Designing an antibody Fv against a Streptomycetaceae 3-hydroxyacyl-CoA dehydrogenase NAD-binding domain-containing protein

Target sequence: MAFTVPADVENRPVAVIGSGTLGRRIALMFATRGGEVRIYDKSKEAGEAARAYVVENVAEVAAGIEGGSPGRAGVTDDMAEALAGAWLVVEAVPERLGAPTCPPDRASC

Starting Fv: VH: QVQLTESGPGLVAPSQSLSITCTVSGFSLTDLSVHWVRQPPGKGLEWLVVIYPRGAAHYNSALKSRLSISKDNSKSQVFLKMNSLQTDDTAMYYCARGHTMDYWGQGTTLTVSS VL: DIELTQSPATLSVTPGDSVSLSCRASQSIMDSLHWYQQKSHESPRLLIKYSDTLESGIPSRFSGSGSGTDFTLSINSVETEDFGMYFCQQSYALPFTFGGGTKLEIK

Predicted starting complex, target first:
């Protein structure tokens, strides 16, 4: 089932929890739509690697997508900073992939 | 040993075009992006453009209509072209490696003068 | 475009002084802020990446801090080779942008 983003995605960040191989690919996917993606990881090295992956690939991937635009990617080890204003939170760990961390209504985060 | 070296014409008349080349060694253009940055005499730094490993580019919108970037991976060369040169394009032009711009060339001076 | 405002424009100090240089972003850039030194007739040199990570080969008297919109480069006990220009640069959003620079000069 395809994931559908809100019409105003460029104004609200997506938070990706976990910066492993899956997490960075999810972050890249959202960044190709011109929006802001915040990658959370306690490990500075892992977070930096994930951001490097996104930044070095986003323009090329976005160019291949109708309506694509290179977005912005940031990294933090502070969960509160990652979640601030996020319209979507994605847990990119093996046992919790894709599960929301808050209720599905838009006011709960 | 990572090295970037710019080469260009030095002096160009207004309204003409600039072509400058960044030759790299110690890394592959298929692995890392290359950026161009300029610096007018006695002034700050202005980011111009990036070319990514697979050839996509993103231009500073203020200059996009006049800039083009390309590369030849087998020659380890990146090419910057700027059209419709004016005197305020006089600057030192640098190429730099990767998203952190951790290595820079020595720069090449462009003077636009009638 | 994200504007970076550096202050002060000029710092006049004596070797051995400790100094702080400020960079303020027009919107949050999280930690995507880098610091460069440029000495006379030289190319910029990366000092600090991502706000606080010291680049390999850079003396430990240099340090960086900040996140969001306010960033600081600190030099503990300035040495004679430290005089020159200092620039901040953000890599959070394209186009990348630089601050206007701070000149560190001998008093």
């Amino acid at each position: 089932m395809a994931f559908t983003v809100p019409a105003d995605v460029e104004n609200r960040p997506v938070a990706v929890i976990g910066s492993g191989t899956l997490g960075r690919r999810i972050a890249l996917m959202f960044a190709t739509r011109g929006g802001e993606v915040r990658i959370y990881d306690k490990s500075k090295e892992a977070g930096e690697a994930a951001r490097a992956y996104v930044v070095e690939n986003v323009a090329e991937v976005a160019a291949g997508i109708e309506g694509g635009s290179p977005g912005r990617a940031g990294v933090t080890d502070d969960m509160a900073e990652a979640l601030a204003g996020a319209w979507l939170v994605v847990e990119a760990v093996p046992e919790r992939l894709g599960a929301p961390t808050c209720p599905p209504d838009r006011a709960s985060c | 040993q990572v090295q970037l070296t710019e080469s260009g014409p030095g002096l160009v008349a207004p309204s003409q075009s600039l072509s400058i080349t960044c030759t790299v060694s110690g890394f592959s253009l298929t692995d890392l992006s290359v950026h161009w940055v300029r610096q007018p005499p006695g002034k700050g730094l202005e980011w111009l453009v990036v070319i990514y490993p697979r050839g996509a580019a993103h231009y500073n919108s203020a200059l996009k209509s006049r800039l083009s970037i390309s590369k030849d991976n087998s020659k380890s060369q990146v090419f910057l072209k700027m059209n419709s040169l004016q005197t305020d394009d006089t600057a030192m032009y640098y190429c730099a490696r990767g998203h952190t711009m951790d290595y820079w060339g020595q720069g090449t001076t462009l003077t636009v003068s009638s | 475009d994200i504007e970076l405002t550096q202050s002060p424009a000029t710092l006049s100090v004596t070797p051995g002084d400790s100094v702080s240089l400020s960079c303020r972003a027009s919107q949050s850039i999280m930690d995507s802020l880098h610091w460069y030194q440029q000495k006379s007739h030289e190319s910029p040199r990366l000092l600090i990446k991502y706000s606080d990570t010291l680049e390999s080969g850079i003396p430990s008297r240099f340090s960086g801090s900040g996140s969001g919109t306010d960033f600081t480069l600190s030099i503990n006990s300035v040495e004679t080779e430290d005089f020159g220009m200092y620039f901040c640069q953000q890599s959070y959003a394209l186009p990348f942008t630089f601050g206007g620079g701070t000149k560190l000069e001998i008093k």

The site centres on a target helix that presents R51, V55, E56, A59 and E60. In the starting model, VH CDR-H1 and CDR-H3 hydrogen-bond to target E56, while CDR-H2 gathers around target A59 and E60. VL meets target R51 and reaches the strand carrying R72 and the surface nearby. Binder residues are marked VH or VL, and numbering runs sequentially along each chain, with no antibody scheme applied. Nothing here is measured: the structures are predictions, and every statement about binding is inferred from them.

Each variant is built on and compared with the parent, the best design so far, which at first is the starting Fv.

The first variant carries VL S32R in CDR-L1, where the serine only grazes target R51 and A73. Predicted affinity falls, and the serine stays. The variant cannot be placed reliably on the target. A long, positive side chain next to target R51 may bring both crowding and repulsion.

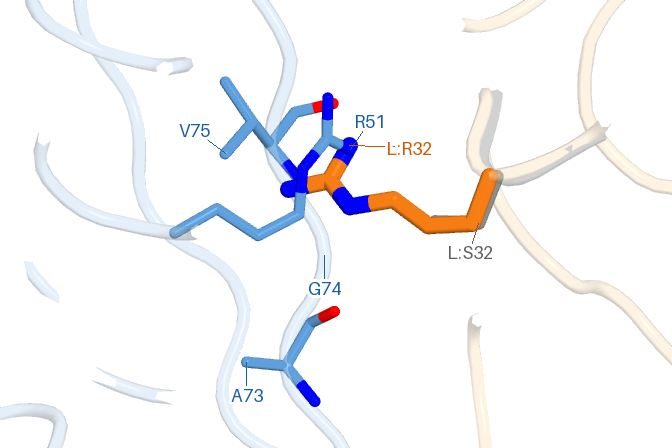
VL S32R overlaid on the parent's pose near target R51, A73, G74 and V75, with the old side chain gray, the new one orange and target residues blue. Throughout, dashed lines are the polar contacts of just the one model drawn; the text counts only contacts that most of the models share.

VH S33R and VL Y92R come together. The CDR-H1 serine hydrogen-bonds to target E56 through backbone and side chain, and the CDR-L3 tyrosine hydrogen-bonds to target E36 and lies along R72, A73 and G74. This variant is expected to be a weaker binder and is dropped. Its pose is uncertain. Arginine complements glutamate in charge but may be too long for these contacts, and either mutation could be responsible.

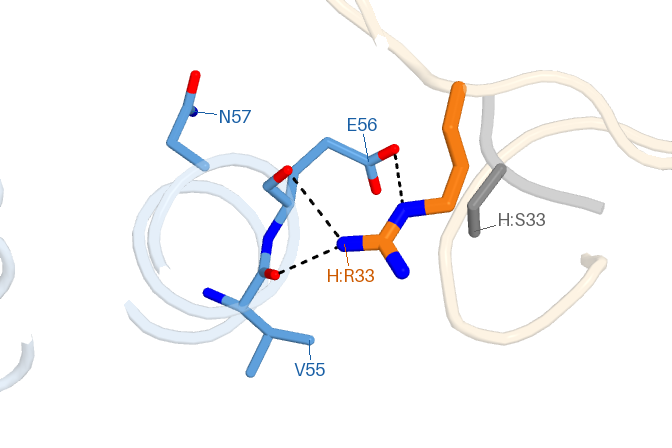
VH S33R beside target V55, E56 and N57.

VH R54N in CDR-H2 is paired with VL Y50W in CDR-L2. The arginine rests against target E60 and bonds to it through the backbone, while the tyrosine leans on target R51. Predicted affinity drops, so neither is kept. No dependable pose emerges. Losing a positive charge near target E60 could matter, as could a larger ring against R51.

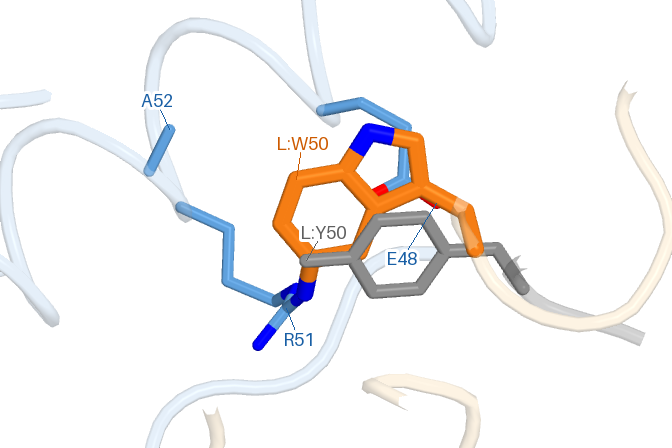
VL Y50W with target E48, R51 and A52.

VH Y52F removes the hydroxyl from a CDR-H2 ring that lies against target E56, A59 and E60. Predicted affinity rises sharply, and this variant becomes the parent. The pose shifts, with the phenylalanine covering target A59 and E60. VH L32 and VH H99 now press against target E56, and the histidine gains a hydrogen bond to the backbone of target V55. VL M30 leaves target R38, G74 and T76. The hydroxyl may have been costly to bury here, and without it VH seems to settle better on the helix.

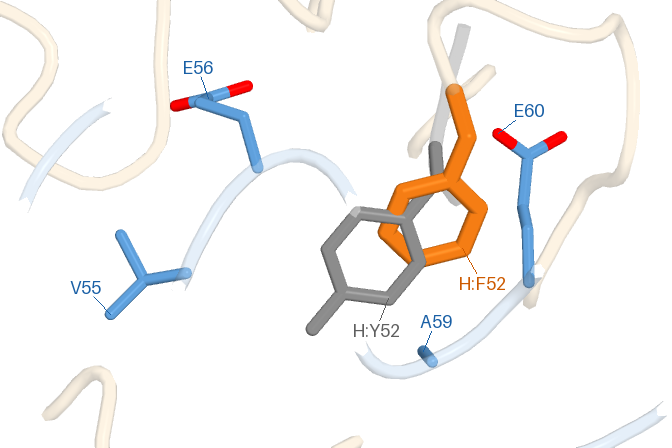
VH Y52F against target V55, E56, A59 and E60.

VL D31Y and VL Y92Q replace the CDR-L1 aspartate that forms a salt bridge with target R51 and the tyrosine that, in this parent, rests on target R72. The result is expected to be a much weaker binder and is set aside. Its contacts cannot be read with confidence. Tyrosine cannot supply the salt bridge, and glutamine lacks a ring to lay against arginine, so both losses may count.

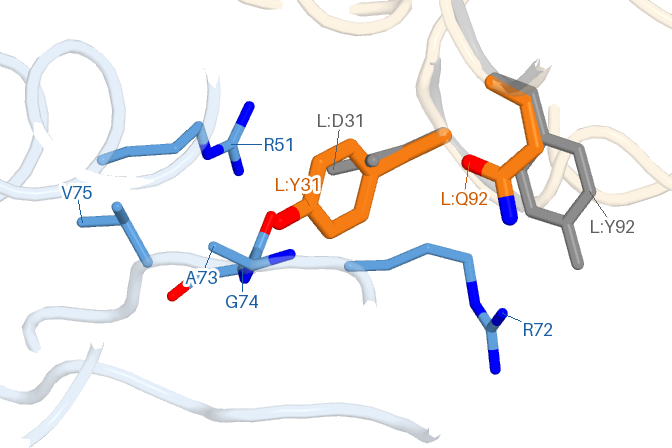
VL D31Y and VL Y92Q overlaid on the parent's pose, with target R51 and R72 to V75.

VH F52L puts a branched aliphatic side chain in place of the ring over target A59 and E60. Predicted affinity falls steeply, and the phenylalanine stays. The model finds no settled arrangement. Leucine is also hydrophobic, but it probably covers less of the helix than a flat ring does.

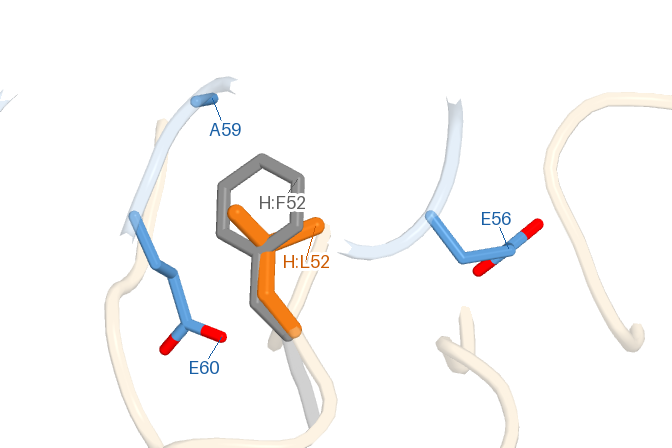
VH F52L overlaid on the parent's pose near target E56, A59 and E60.

VH G55S adds a side chain to the CDR-H2 glycine whose backbone hydrogen-bonds to target E60. A far weaker binder is expected, and the parent stands. The variant has no trustworthy pose. Glycine allows backbone angles that other residues disfavor, and the loop may need them to wrap around the glutamate.

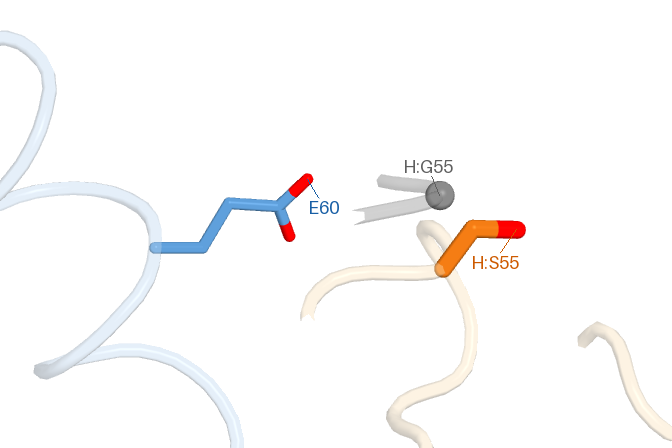
VH G55S next to target E60.

VH L32F enlarges the CDR-H1 leucine touching target E56, while VL Y92L removes the ring lying on target R72. Predicted affinity is much lower, and both are discarded. With the placement unclear, crowding in CDR-H1 and a poorer surface for the arginine are both possible causes.

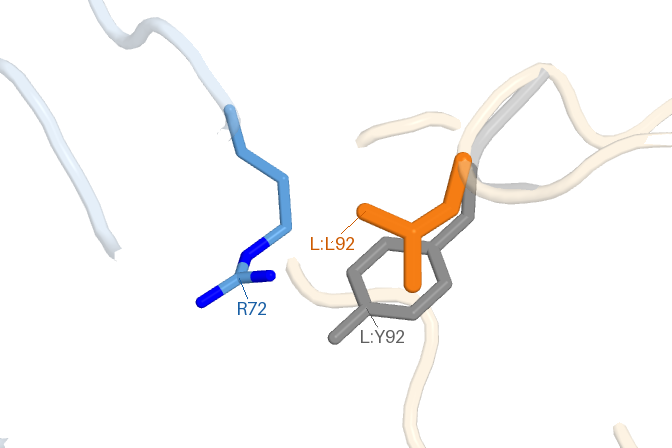
VL Y92L overlaid on the parent's pose beside target R72.

VH S33D changes the serine whose hydroxyl and backbone both bond to target E56. Predicted affinity falls a long way, so the serine is retained. No reliable complex is modelled. Aspartate would replace a hydrogen-bond donor with a negative charge facing another carboxylate, a likely source of repulsion.

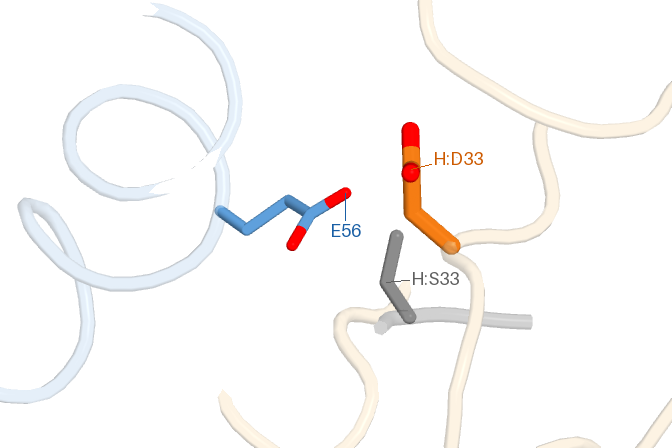
VH S33D facing target E56.

Another variant combines VH S33D, at that same contact with target E56, with VH F52Y, which returns the hydroxyl to the ring over target A59 and E60. It is expected to bind far more weakly and is not kept. Its pose is unresolved, but the outcome agrees with the separate comparisons, which favor serine and phenylalanine at these positions.

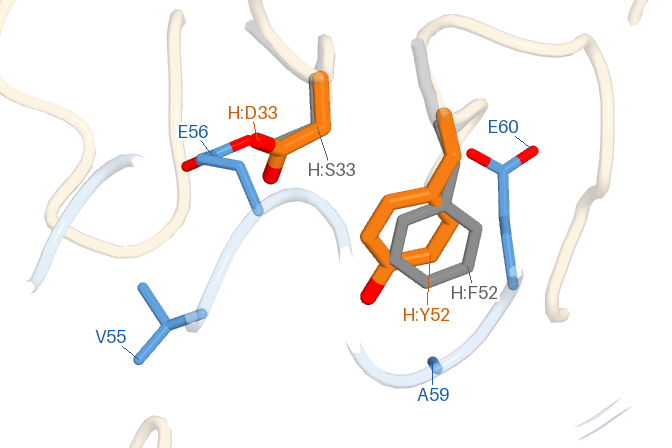
VH F52Y and VH S33D overlaid on the parent's pose, with target V55, E56, A59 and E60.

VH H99D comes with VL Y50F. The CDR-H3 histidine sits against target V55 and E56, bonding to the backbone of V55 and, through its own backbone, to E56. The tyrosine contacts target R51. Predicted affinity drops heavily, leaving the parent in place. The new contacts are uncertain. An acid beside target E56 is a plausible cause, though the lost tyrosine hydroxyl may contribute.

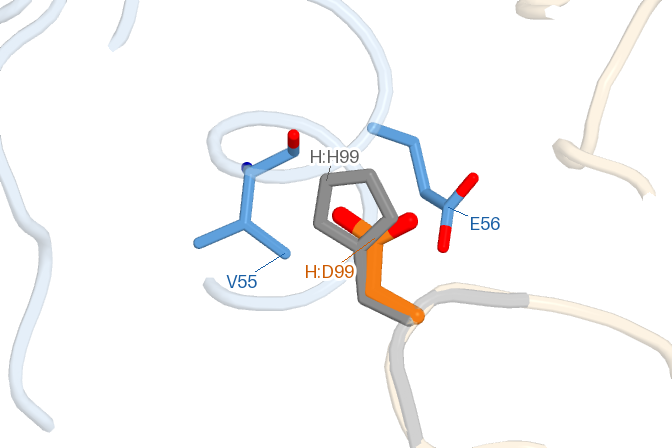
VH H99D overlaid on the parent's pose at target V55 and E56.

VH F52W and VH A56P both alter CDR-H2. The phenylalanine covers target A59 and E60, and the alanine touches E60 and bonds to it through the backbone. The pair is expected to give a much weaker binder and is rejected. The pose moves, putting tryptophan on target V55, E56 and A59 and proline on A59 and E60. VH R54 and VH G55 lose their backbone bonds to target E60, and VH H99 loses its bond to target V55. Gains elsewhere, including a salt bridge from VL D52 to target K44, do not appear to compensate. Proline has no backbone NH to donate and tryptophan needs more room, so either could unseat the loop.

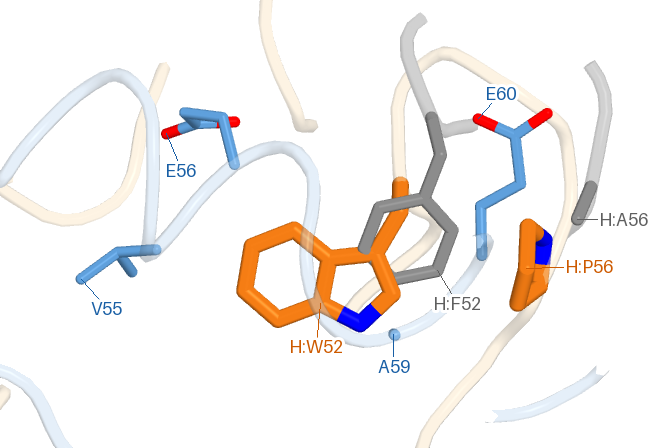
VH F52W and VH A56P with target V55, E56, A59 and E60.

VH H99K puts a flexible cation in place of the histidine bonded to target V55 and E56. There is a large fall in predicted affinity, and the histidine remains. No clear pose is found. Since the aspartate variant also fares poorly, the shape and hydrogen-bonding geometry of the imidazole may matter more than charge.

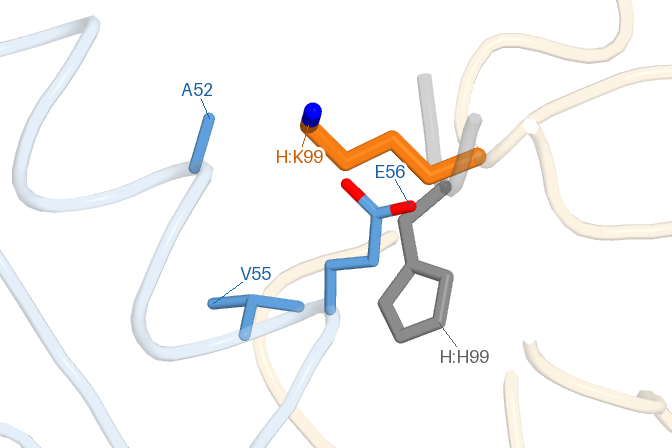
VH H99K near target A52, V55 and E56.

VH A56L enlarges the alanine that touches and bonds to target E60, and VL M30S shortens a CDR-L1 methionine lying against target E36 and R72. This variant is expected to be a stronger binder, and both mutations pass into the new parent. The leucine keeps the backbone bond and the contact with target E60, the serine has no lasting target contact, and VH H99 no longer presses on target E56. Leucine may cover the glutamate more fully, but the contacts do not clearly explain the gain or show which mutation supplies it.

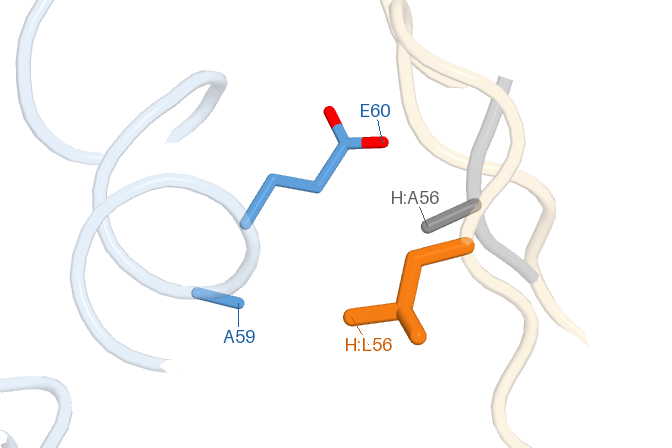
VH A56L beside target A59 and E60.

VH R54Y and VL Y92Q replace the arginine at target E60 and the tyrosine on target R72. Predicted affinity falls sharply, and neither is carried forward. The new VH tyrosine preserves both the backbone bond and the contact with target E60, but the glutamine makes no persistent contact, and VH H99 no longer rests against target V55. The loss may reflect the missing positive charge near target E60, the missing ring at R72, or both.

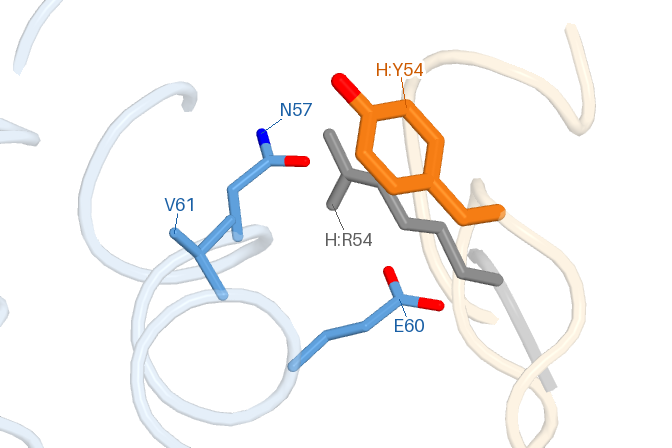
VH R54Y with target N57, E60 and V61.

VH F52L is combined with VH T100V. The phenylalanine spans target A59 and E60, whereas the CDR-H3 threonine has no regular contact with the target. A much weaker binder is expected, and the parent is unchanged. Leucine reaches target E60 but not A59, the valine just brushes E56, and VH H99 again lies against E56. Uncovering target A59 is a likely cost, consistent with VH F52L alone, though the valine's share is unknown.

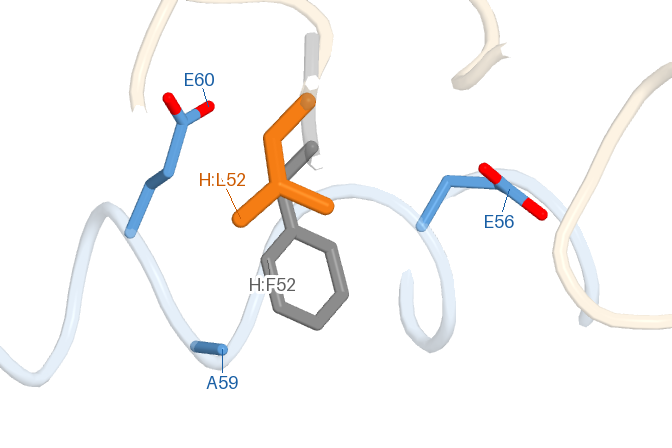
VH F52L near target E56, A59 and E60.

VH F52L is also paired with VH H58Y, changing the ring over target A59 and E60 along with a CDR-H2 histidine that has no stable target contact. Predicted affinity is about level, and the parent is retained. Leucine again touches only target E60, but the new tyrosine lies against A59. It may restore the cover that leucine gives up, although neither mutation is tried alone on this parent.

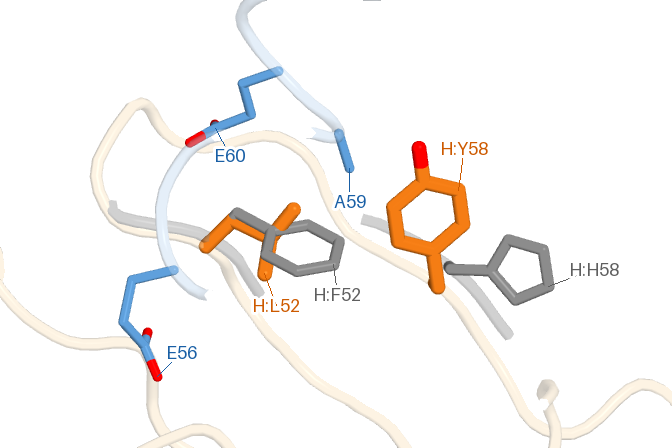
VH F52L and VH H58Y with target E56, A59 and E60.

The best design overall carries VH Y52F, VH A56L and VL M30S. Its interface is modelled with confidence, and it is expected to be a far stronger binder than the starting Fv.

Final Fv: VH: QVQLTESGPGLVAPSQSLSITCTVSGFSLTDLSVHWVRQPPGKGLEWLVVIFPRGLAHYNSALKSRLSISKDNSKSQVFLKMNSLQTDDTAMYYCARGHTMDYWGQGTTLTVSS VL: DIELTQSPATLSVTPGDSVSLSCRASQSISDSLHWYQQKSHESPRLLIKYSDTLESGIPSRFSGSGSGTDFTLSINSVETEDFGMYFCQQSYALPFTFGGGTKLEIK

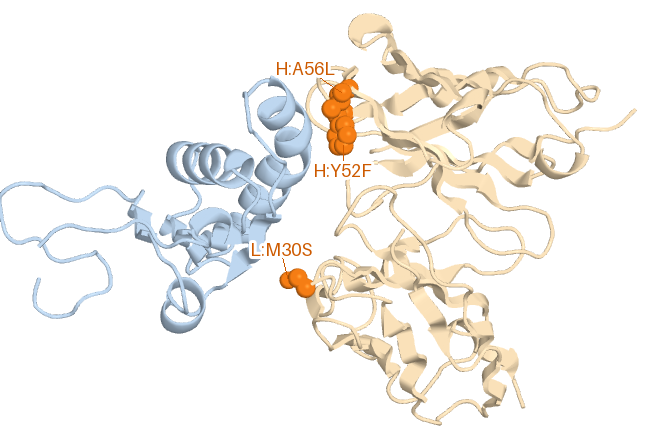
The whole final complex, with the target pale blue, the binder pale orange and the side chains that differ from the start as orange spheres.

The predictions favor a binder that holds the helix glutamates with well-placed hydrogen bonds. Target E56 is met by the small hydroxyl side chain of VH S33, by VH L32, and by VH H99, which also bonds to the backbone of target V55. Target E60 is held by the backbone of VH 54 to 56, where the preferred design has arginine, glycine and leucine. Between the two glutamates, target A59 appears to want aromatic cover, best supplied by phenylalanine at VH 52, with tyrosine at VH 58 a possible substitute. On the VL side, the predictions favor an acid at VL 31 for target R51 and tyrosines at VL 50 and VL 92 against target R51 and R72, though that evidence comes from paired mutations.

They disfavor acids facing target E56, a side chain at VH 55, leaving target A59 uncovered, and changes that break the CDR-H2 backbone bonds to target E60. Adding positive charge is no shortcut on this acidic helix: every variant that introduces an arginine or lysine has lower predicted affinity.